Editing an antibody Fv against an HMA domain-containing protein

The target is an HMA domain-containing protein from the Microgenomates group: MTTIIKLSNLTCPACQKVTQNRIGKISGVTEVKVDLVSGKAEINAGRVINNEEVTAALQGTPYQIV

The starting Fv, its heavy (HC) and light (LC) chains each numbered sequentially: VH: EVQLQQSGPELVKPGASVKMSCKASGYTFTKYNMHWVKQKPGQGLEWIGYILPYNGITKYNEKFKGKATLTSDKSSSTAYMELSSLASEDSAVYYCARPSDSGSLGYWGQGTLVTVSA VL: NIMMTQSPSSLAVSAGEKVTMSCKSSQSLLDEDEGINFLAWYQQKPGQSPKLLIYWGSNRESGVPDRFTGSGSGTDFTLTISSVQAEDLAVYYCHQMAPPRTFGGGTKLEIK

The two are predicted to dock like this:
């Protein structure tokens, strides 16, 4: 299952690493690809990943779903 | 060179509304959020919220919901803030600010002074 | 909401002296995996807009003099000015970047 979301303010490699690592810790996620140019995150998992789970994973960071 | 040019000072009566502007230049306007920050005279800084010009999505500090309204115009690279139902506690300098790539507020306008006077 | 507490509220020093000021957050600002603290320091000189000095807790923004050093991690942060100059007269604010973004109350630096 692939879930596609867009994140705010992804303009740096460190931003990419933080967001990929945090989202990658969600139970069932197998791969996360964050694109700096578009701000899109592709989330591959064995199930649908909902927006509330992504928001919780990014808590405490400046990045959020747009 | 990134520049944020804010509209001039406003003298307004209690109960009125004011709409101020922040004209951006030197970067792609739709790539970065525009933040707004309040500073009462001799006091600290309060974050009001941001707008993403790309799609118009806003995020507000709960304290300012119903007080501030953030909009933008992509064609003029201008962000706007409207303050409604003005009272004496709304007298302040209001800044627009753009984040740097770190997410910190790296670029600031010169501020718009709002004075609410009976 | 994350509360930010700065101390002292004000201080006065002679030019050339070392200054330290504190910022504490009610929650950790550290991303442990990447080692990034989501904290910034700002300088606001009289009559001017705030200016970004330090991002991610310890990184100097371009054009900021070497005498400004951000340190600390997690909940406890320090801004140090190694040799205060007359132009450093300002209020210094710390700022955490998770929504809703919050600022510390500021530390006012005066030069005797």
């Amino acid at each position: 299952m692939t879930t596609i979301i867009k994140l705010s303010n992804l303009t740096c490699p460190a931003c990419q690493k933080v967001t990929q690592n945090r989202i990658g810790k969600i139970s069932g996620v197998t791969e996360v690809k964050v694109d700096l140019v578009s701000g899109k995150a592709e989330i591959n998992a064995g199930r649908v990943i909902n927006n509330e789970e992504v928001t919780a994973a990014l808590q405490g960071t400046p990045y959020q779903i747009v | 060179e990134v520049q944020l040019q804010q509209s001039g000072p406003e003298l307004v009566k209690p109960g009125a509304s004011v709409k101020m502007s922040c004209k951006a230049s030197g970067y792609t306007f739709t790539k970065y959020n525009m933040h707004w920050v309040k500073q009462k005279p001799g006091q600290g800084l309060e974050w009001i919220g941001y707008i993403l010009p790309y799609n118009g999505i806003t995020k507000y500090n709960e304290k300012f919901k119903g007080k501030a309204t953030l909009t933008s115009d992509k064609s003029s690279s201008t962000a706007y803030m409207e303050l409604s139902s003005l009272a004496s506690e709304d007298s302040a300098v209001y800044y627009c600010a753009r984040p740097s790539d770190s997410g910190s507020l790296g670029y600031w306008g010169q501020g718009t002074l709002v004075t609410v006077s009976a | 909401n994350i509360m930010m507490t700065q101390s002292p509220s004000s201080l006065a020093v002679s030019a050339g002296e070392k200054v330290t000021m504190s910022c504490k957050s009610s929650q950790s600002l550290l991303d442990e995996d990447e080692g990034i603290n989501f904290l910034a320091w700002y300088q606001q000189k009289p009559g001017q807009s705030p200016k970004l000095l330090i991002y991610w807790g310890s990184n100097r923004e371009s054009g900021v003099p070497d005498r400004f050093t951000g340190s600390g991690s997690g909940t406890d942060f320090t801004l140090t000015i190694s040799s205060v100059q007359a132009e450093d007269l300002a209020v210094y604010y710390c700022h955490q970047m998770a929504p809703p973004r919050t600022f510390g109350g500021g530390t006012k630096l005066e030069i005797k």

All structures and outcomes here are computed predictions, and none comes from an experiment.

Step 1. Does HC Thr58Ala help or harm binding? Result: It is predicted to help, and the variant becomes the current lead. Neither side chain steadily contacts the target, so the benefit is probably indirect. Next door in CDR-H2, HC Lys59 gains a hydrogen bond to the backbone of target Ile65, while LC Glu34 replaces LC Asp33 in bonding to target Asn21.

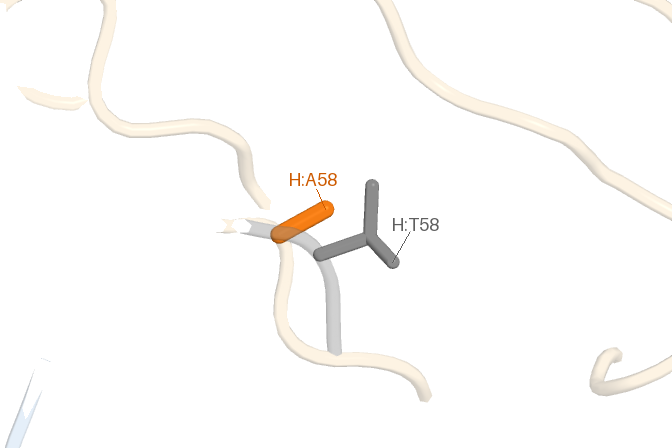
HC Thr58Ala, with the old side chain gray and the new orange; target residues, blue in close-ups, are too distant to appear. The close-ups each come from a single predicted structure, whose polar contacts are dashed; the discussion ignores those that don't recur across predictions.

Step 2. Does LC Glu34Ala make the complex less stable? Result: No, predicted stability is about the same, and the lead stands. This CDR-L1 residue gives up its hydrogen bond to target Asn21 and most of its contact with target Lys17 and Val18, while HC Leu52 meets target Lys6. The glutamate seems dispensable.

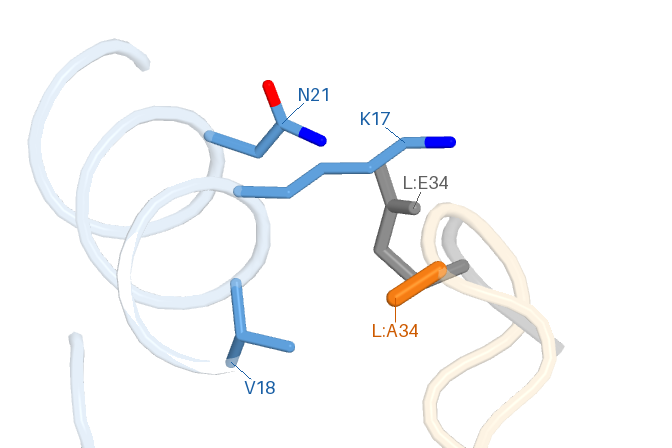
LC Glu34Ala beside target Lys17, Val18 and Asn21.

Step 3. What is the impact of HC Gly103Thr + LC Met97Leu on binding? Result: Positive, as modelled, and both edits are kept. In CDR-H3, glycine only grazes target Asn9, whereas threonine rests against both it and target Pro62. In CDR-L3, leucine preserves methionine's contact with that proline. Filling space at HC 103 is a plausible reason, but neither edit is tested alone.

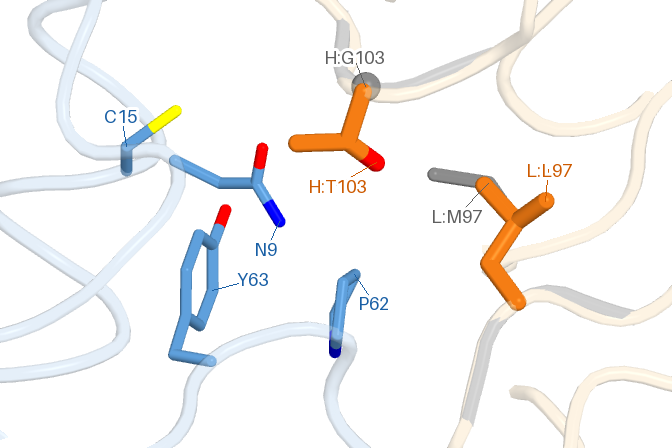
HC Gly103Thr + LC Met97Leu with target Asn9, Cys15, Pro62 and Tyr63.

Step 4. After HC Asn33Gln + HC Leu52Ser + HC Gly106Ala, how well does the antibody bind? Result: Far less well, by prediction, and all are discarded. Glutamine keeps the hydrogen bond to target Asn9, and HC 106 has no steady contact either way. Serine loses leucine's hydrophobic contact with target Val66, and HC Lys59 leaves target Gln64. Those losses may matter, though the blame cannot be divided.

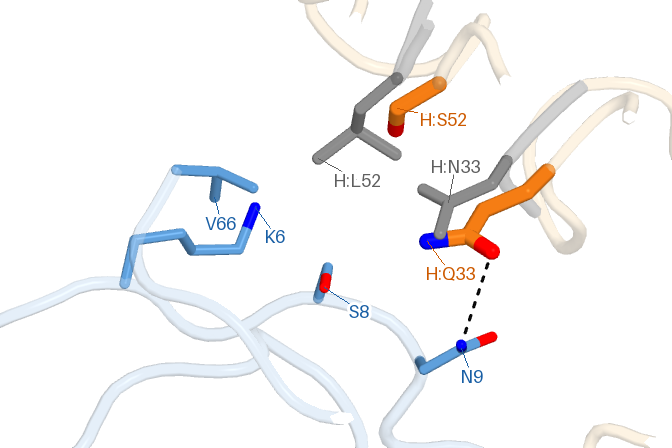
HC Asn33Gln + HC Leu52Ser with target Lys6, Ser8, Asn9 and Val66.

Step 5. Does binding rise after HC Tyr50Ser + LC Ala98Ile? Result: No, predicted binding falls, and the pair is dropped. The CDR-H2 tyrosine packs against and hydrogen-bonds to target Ser8 and Gln64, which short serine does not reach. Isoleucine extends alanine's contact from target Gly60 to Thr61, but LC Phe38 loses target Val18. Either edit could contribute.

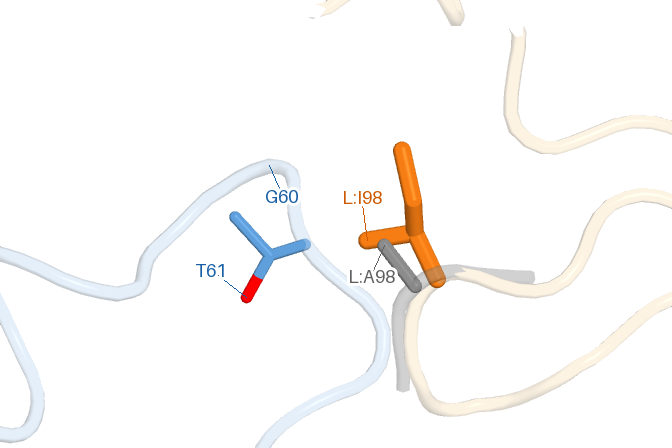
LC Ala98Ile beside target Gly60 and Thr61.

Step 6. How does binding shift, if at all, with HC Tyr54Phe + LC Glu34Thr? Result: No real shift is predicted, so the current lead stays. Phenylalanine lies against target Lys6 as tyrosine does, suggesting the hydroxyl is unnecessary. Threonine retains contact with target Lys17 and Val18 without the hydrogen bond to Asn21.

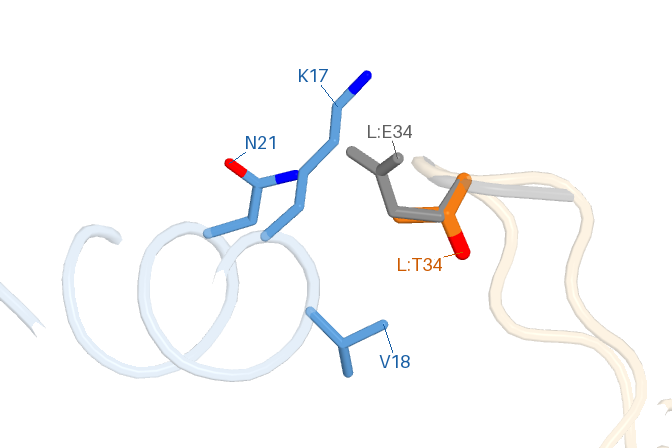
LC Glu34Thr beside target Lys17, Val18 and Asn21.

Step 7. Does LC Trp56Val help or harm? Result: It harms predicted binding, so tryptophan stays. Its broad ring in CDR-L2 covers target Cys12 and Ala14, while valine makes no lasting contact. A hydrophobic side chain apparently needs reach here too.

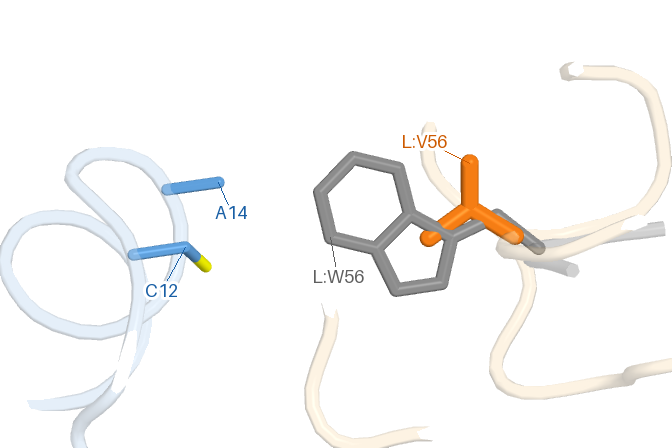
LC Trp56Val beside target Cys12 and Ala14.

Step 8. Does HC Asn55Val make the association less stable? Result: Yes, the modelled association weakens, and the edit is dropped. Asparagine only brushes target Lys6 and Val66, and valine brushes just the lysine. However, HC Tyr54 loses target Lys6 and HC Lys59 loses target Gln64, suggesting that asparagine supports the shape of CDR-H2.

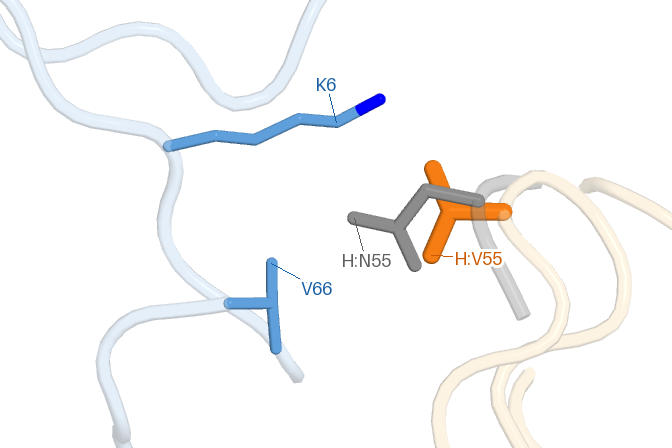
HC Asn55Val beside target Lys6 and Val66.

Step 9. How would you describe the impact of HC Asp101Pro? Result: Positive for predicted binding, and proline joins the current lead. Aspartate's side-chain hydrogen bond to target Thr11 disappears, but the backbone bond and packing remain. The contacts do not explain the gain; proline may stiffen CDR-H3 in a useful shape.

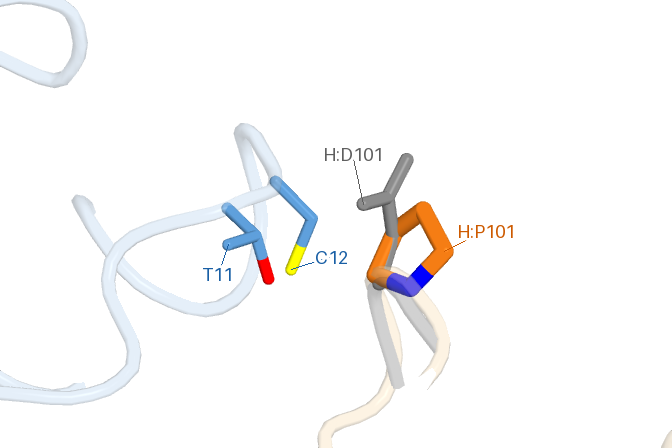
HC Asp101Pro beside target Thr11 and Cys12.

Step 10. After LC Glu34Tyr, how well does the antibody bind? Result: Less well, by prediction, so glutamate stays. Tyrosine touches target Lys17, Val18 and Asn21, while the hydrogen bond to that asparagine passes to LC Asp33. LC Phe38 loses target Val18. Since alanine and threonine are tolerated, the bulky ring may be crowding this patch.

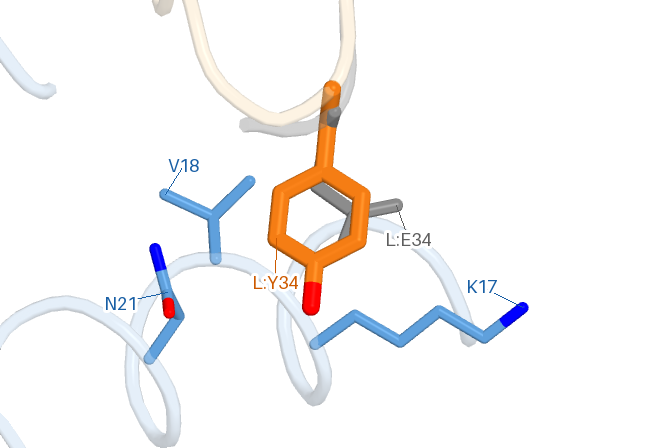
LC Glu34Tyr beside target Lys17, Val18 and Asn21.

Step 11. Does binding rise after HC Asn33Asp + LC Glu34Tyr? Result: No, it is predicted to fall, and neither is kept. In CDR-H1, aspartate loses asparagine's hydrogen bond to target Asn9, and HC Pro101 stops packing against target Thr11. LC Phe38 again loses target Val18. Tyrosine alone is already unfavorable, so aspartate's share is unclear.

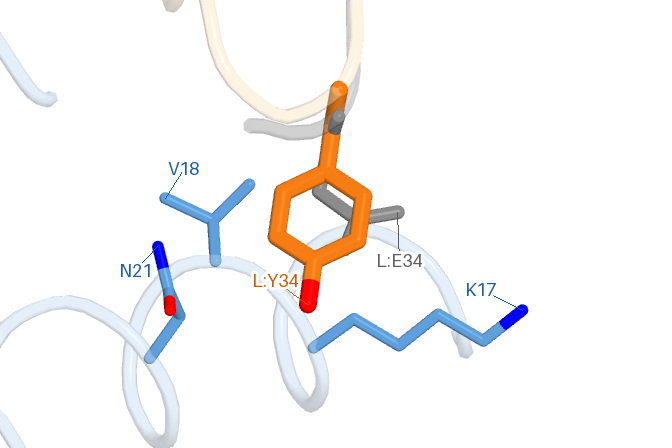
LC Glu34Tyr with target Lys17, Val18 and Asn21.

Step 12. Which way, if any, does HC Leu52Val + LC Glu34Tyr shift binding? Result: Downward, as computed, leaving the lead unchanged. Valine keeps leucine's contact with target Val66, which HC Lys59 now also reaches. Tyrosine repeats its earlier contacts, with LC Phe38 again parted from target Val18, making it the likelier cause.

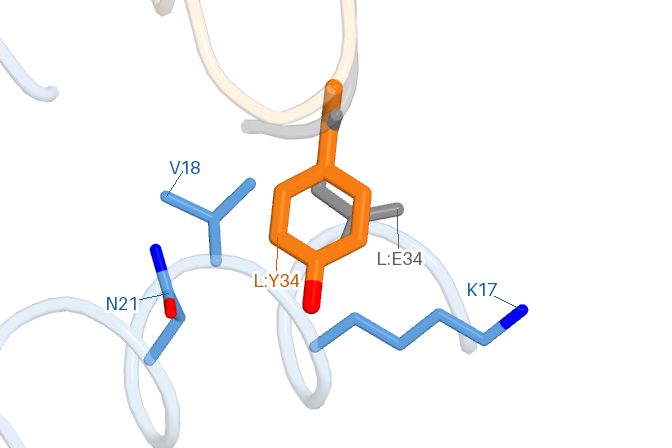
LC Glu34Tyr near target Lys17, Val18 and Asn21.

Step 13. Does HC Tyr50His help or harm binding? Result: It is predicted to do great harm, and tyrosine stays. Histidine keeps the hydrogen bond to target Gln64 but loses the one to Ser8 and the packing against both. HC Lys59 also leaves target Gln64. The site seems to need tyrosine's larger ring and far-reaching hydroxyl.

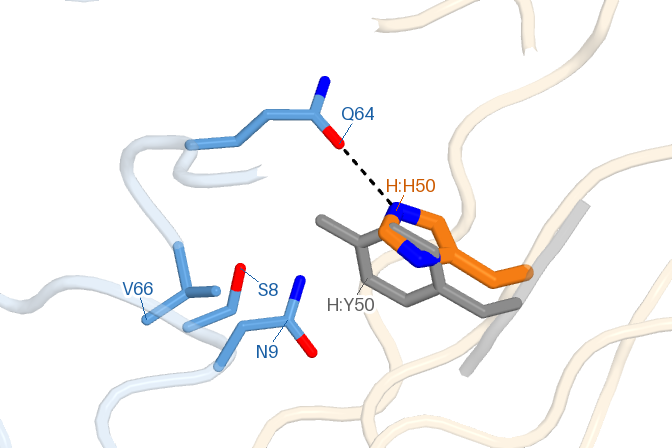
HC Tyr50His with target Ser8, Asn9, Gln64 and Val66.

Step 14. Does HC Leu52Val alone make the complex less stable? Result: No, computed stability is about the same, and the lead stands. Both hydrophobic side chains sit against target Val66. This supports blaming tyrosine in step 12.

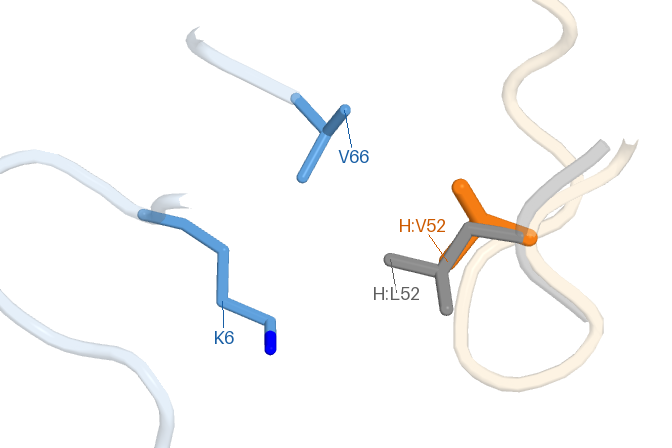
HC Leu52Val beside target Lys6 and Val66.

Step 15. What impact does HC Asn55Asp + HC Pro99Ser have on binding? Result: A negative one, as modelled, so both are dropped. Aspartate gains a salt bridge to target Lys6, and HC Leu52 reaches target Ser8, but HC Tyr54 and Lys59 lose the same contacts as in step 8. Serine gives up proline's faint touch on target Asn9. Disturbance of either loop may outweigh the new charge pair.

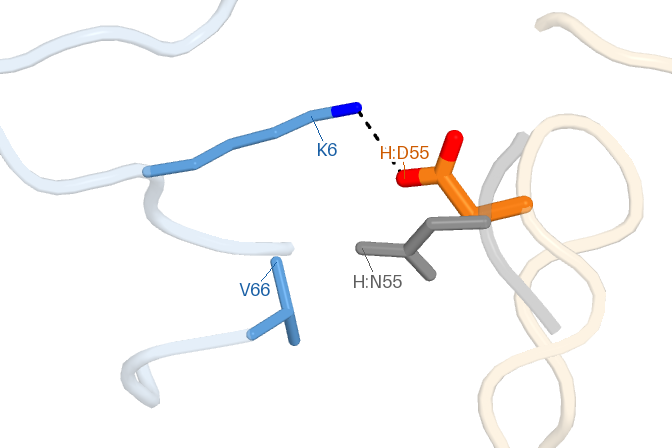
HC Asn55Asp beside target Lys6 and Val66.

Step 16. After HC Asn33Asp + HC Leu52Val + HC Thr103Asp, how well does the antibody bind? Result: Better, by prediction, and all three enter the current lead. HC Asp103 keeps target Pro62 and trades contact with target Asn9 for hydrogen bonds to Thr11 and Tyr63, also packing against the latter. HC Asp33 bonds to the backbone of target Asn9, and HC His35 gains a bond to that residue. HC Val52 holds target Val66, joined by HC Lys59. The new polar network plausibly outweighs lost packing of HC Pro101 with target Thr11 and LC Phe38 with target Tyr63, though no single edit can be credited.

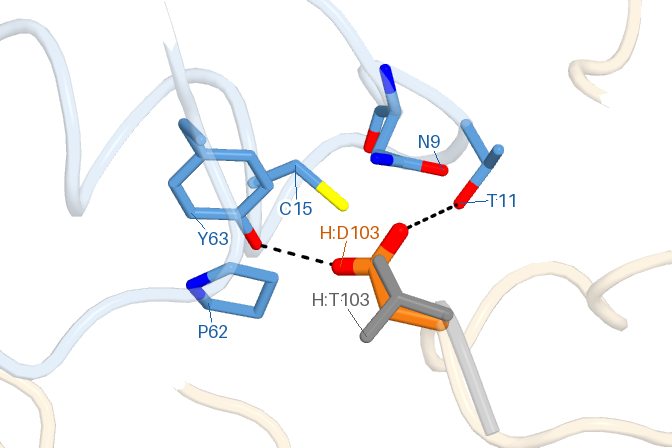
HC Thr103Asp with target Asn9, Thr11, Cys15, Pro62 and Tyr63.

Step 17. Does binding rise after LC Phe38Ser? Result: No, it is predicted to fall sharply, and phenylalanine stays. Its ring bridges Val18 on the target's helix and Thr61 and Pro62 on a target loop. The variant cannot be placed reliably, so its contacts are unknown, but small, polar serine presumably removes a hydrophobic anchor.

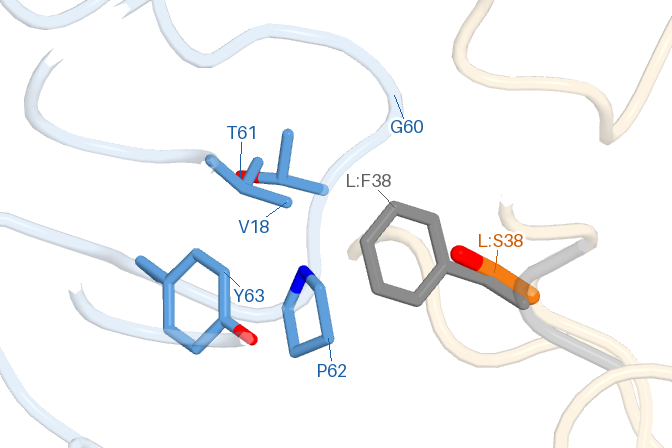
LC Phe38Ser laid onto the earlier design's pose, with target Val18, Gly60, Thr61, Pro62 and Tyr63.

The best design comes from step 16 and is predicted to bind far better than the start, with a confidently modelled interface. It carries HC Asn33Asp + HC Leu52Val + HC Thr58Ala + HC Asp101Pro + HC Gly103Asp + LC Met97Leu.

Its sequence: VH: EVQLQQSGPELVKPGASVKMSCKASGYTFTKYDMHWVKQKPGQGLEWIGYIVPYNGIAKYNEKFKGKATLTSDKSSSTAYMELSSLASEDSAVYYCARPSPSDSLGYWGQGTLVTVSA VL: NIMMTQSPSSLAVSAGEKVTMSCKSSQSLLDEDEGINFLAWYQQKPGQSPKLLIYWGSNRESGVPDRFTGSGSGTDFTLTISSVQAEDLAVYYCHQLAPPRTFGGGTKLEIK

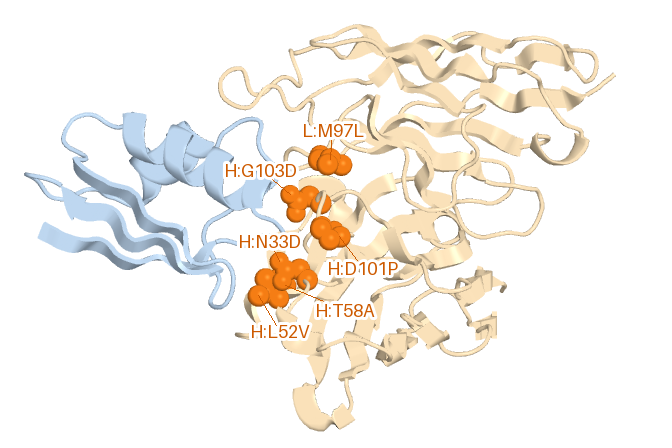
The final complex, target pale blue and binder pale orange, with side chains that differ from the start as orange spheres.

So what does this target want? The predictions favor aromatic anchors: HC Tyr50 at target Ser8 and Gln64, LC Phe38 across target Val18, Thr61 and Pro62, and LC Trp56 over target Cys12 and Ala14. Around them, they favor leucine or valine at HC 52 for target Val66, and a hydrophobic LC 97 for target Pro62. Target Asn9, Thr11 and Tyr63 suit hydrogen-bonding partners, supplied together by HC Asp33, His35 and Asp103. HC Ala58, Pro101 and Asn55 appear useful for loop shape.

The predictions argue against shrinking the anchors, replacing HC Asn55 with valine, or putting tyrosine at LC 34, where smaller residues are tolerated. They also suggest that an added contact, even a salt bridge, may not pay when neighboring contacts are lost.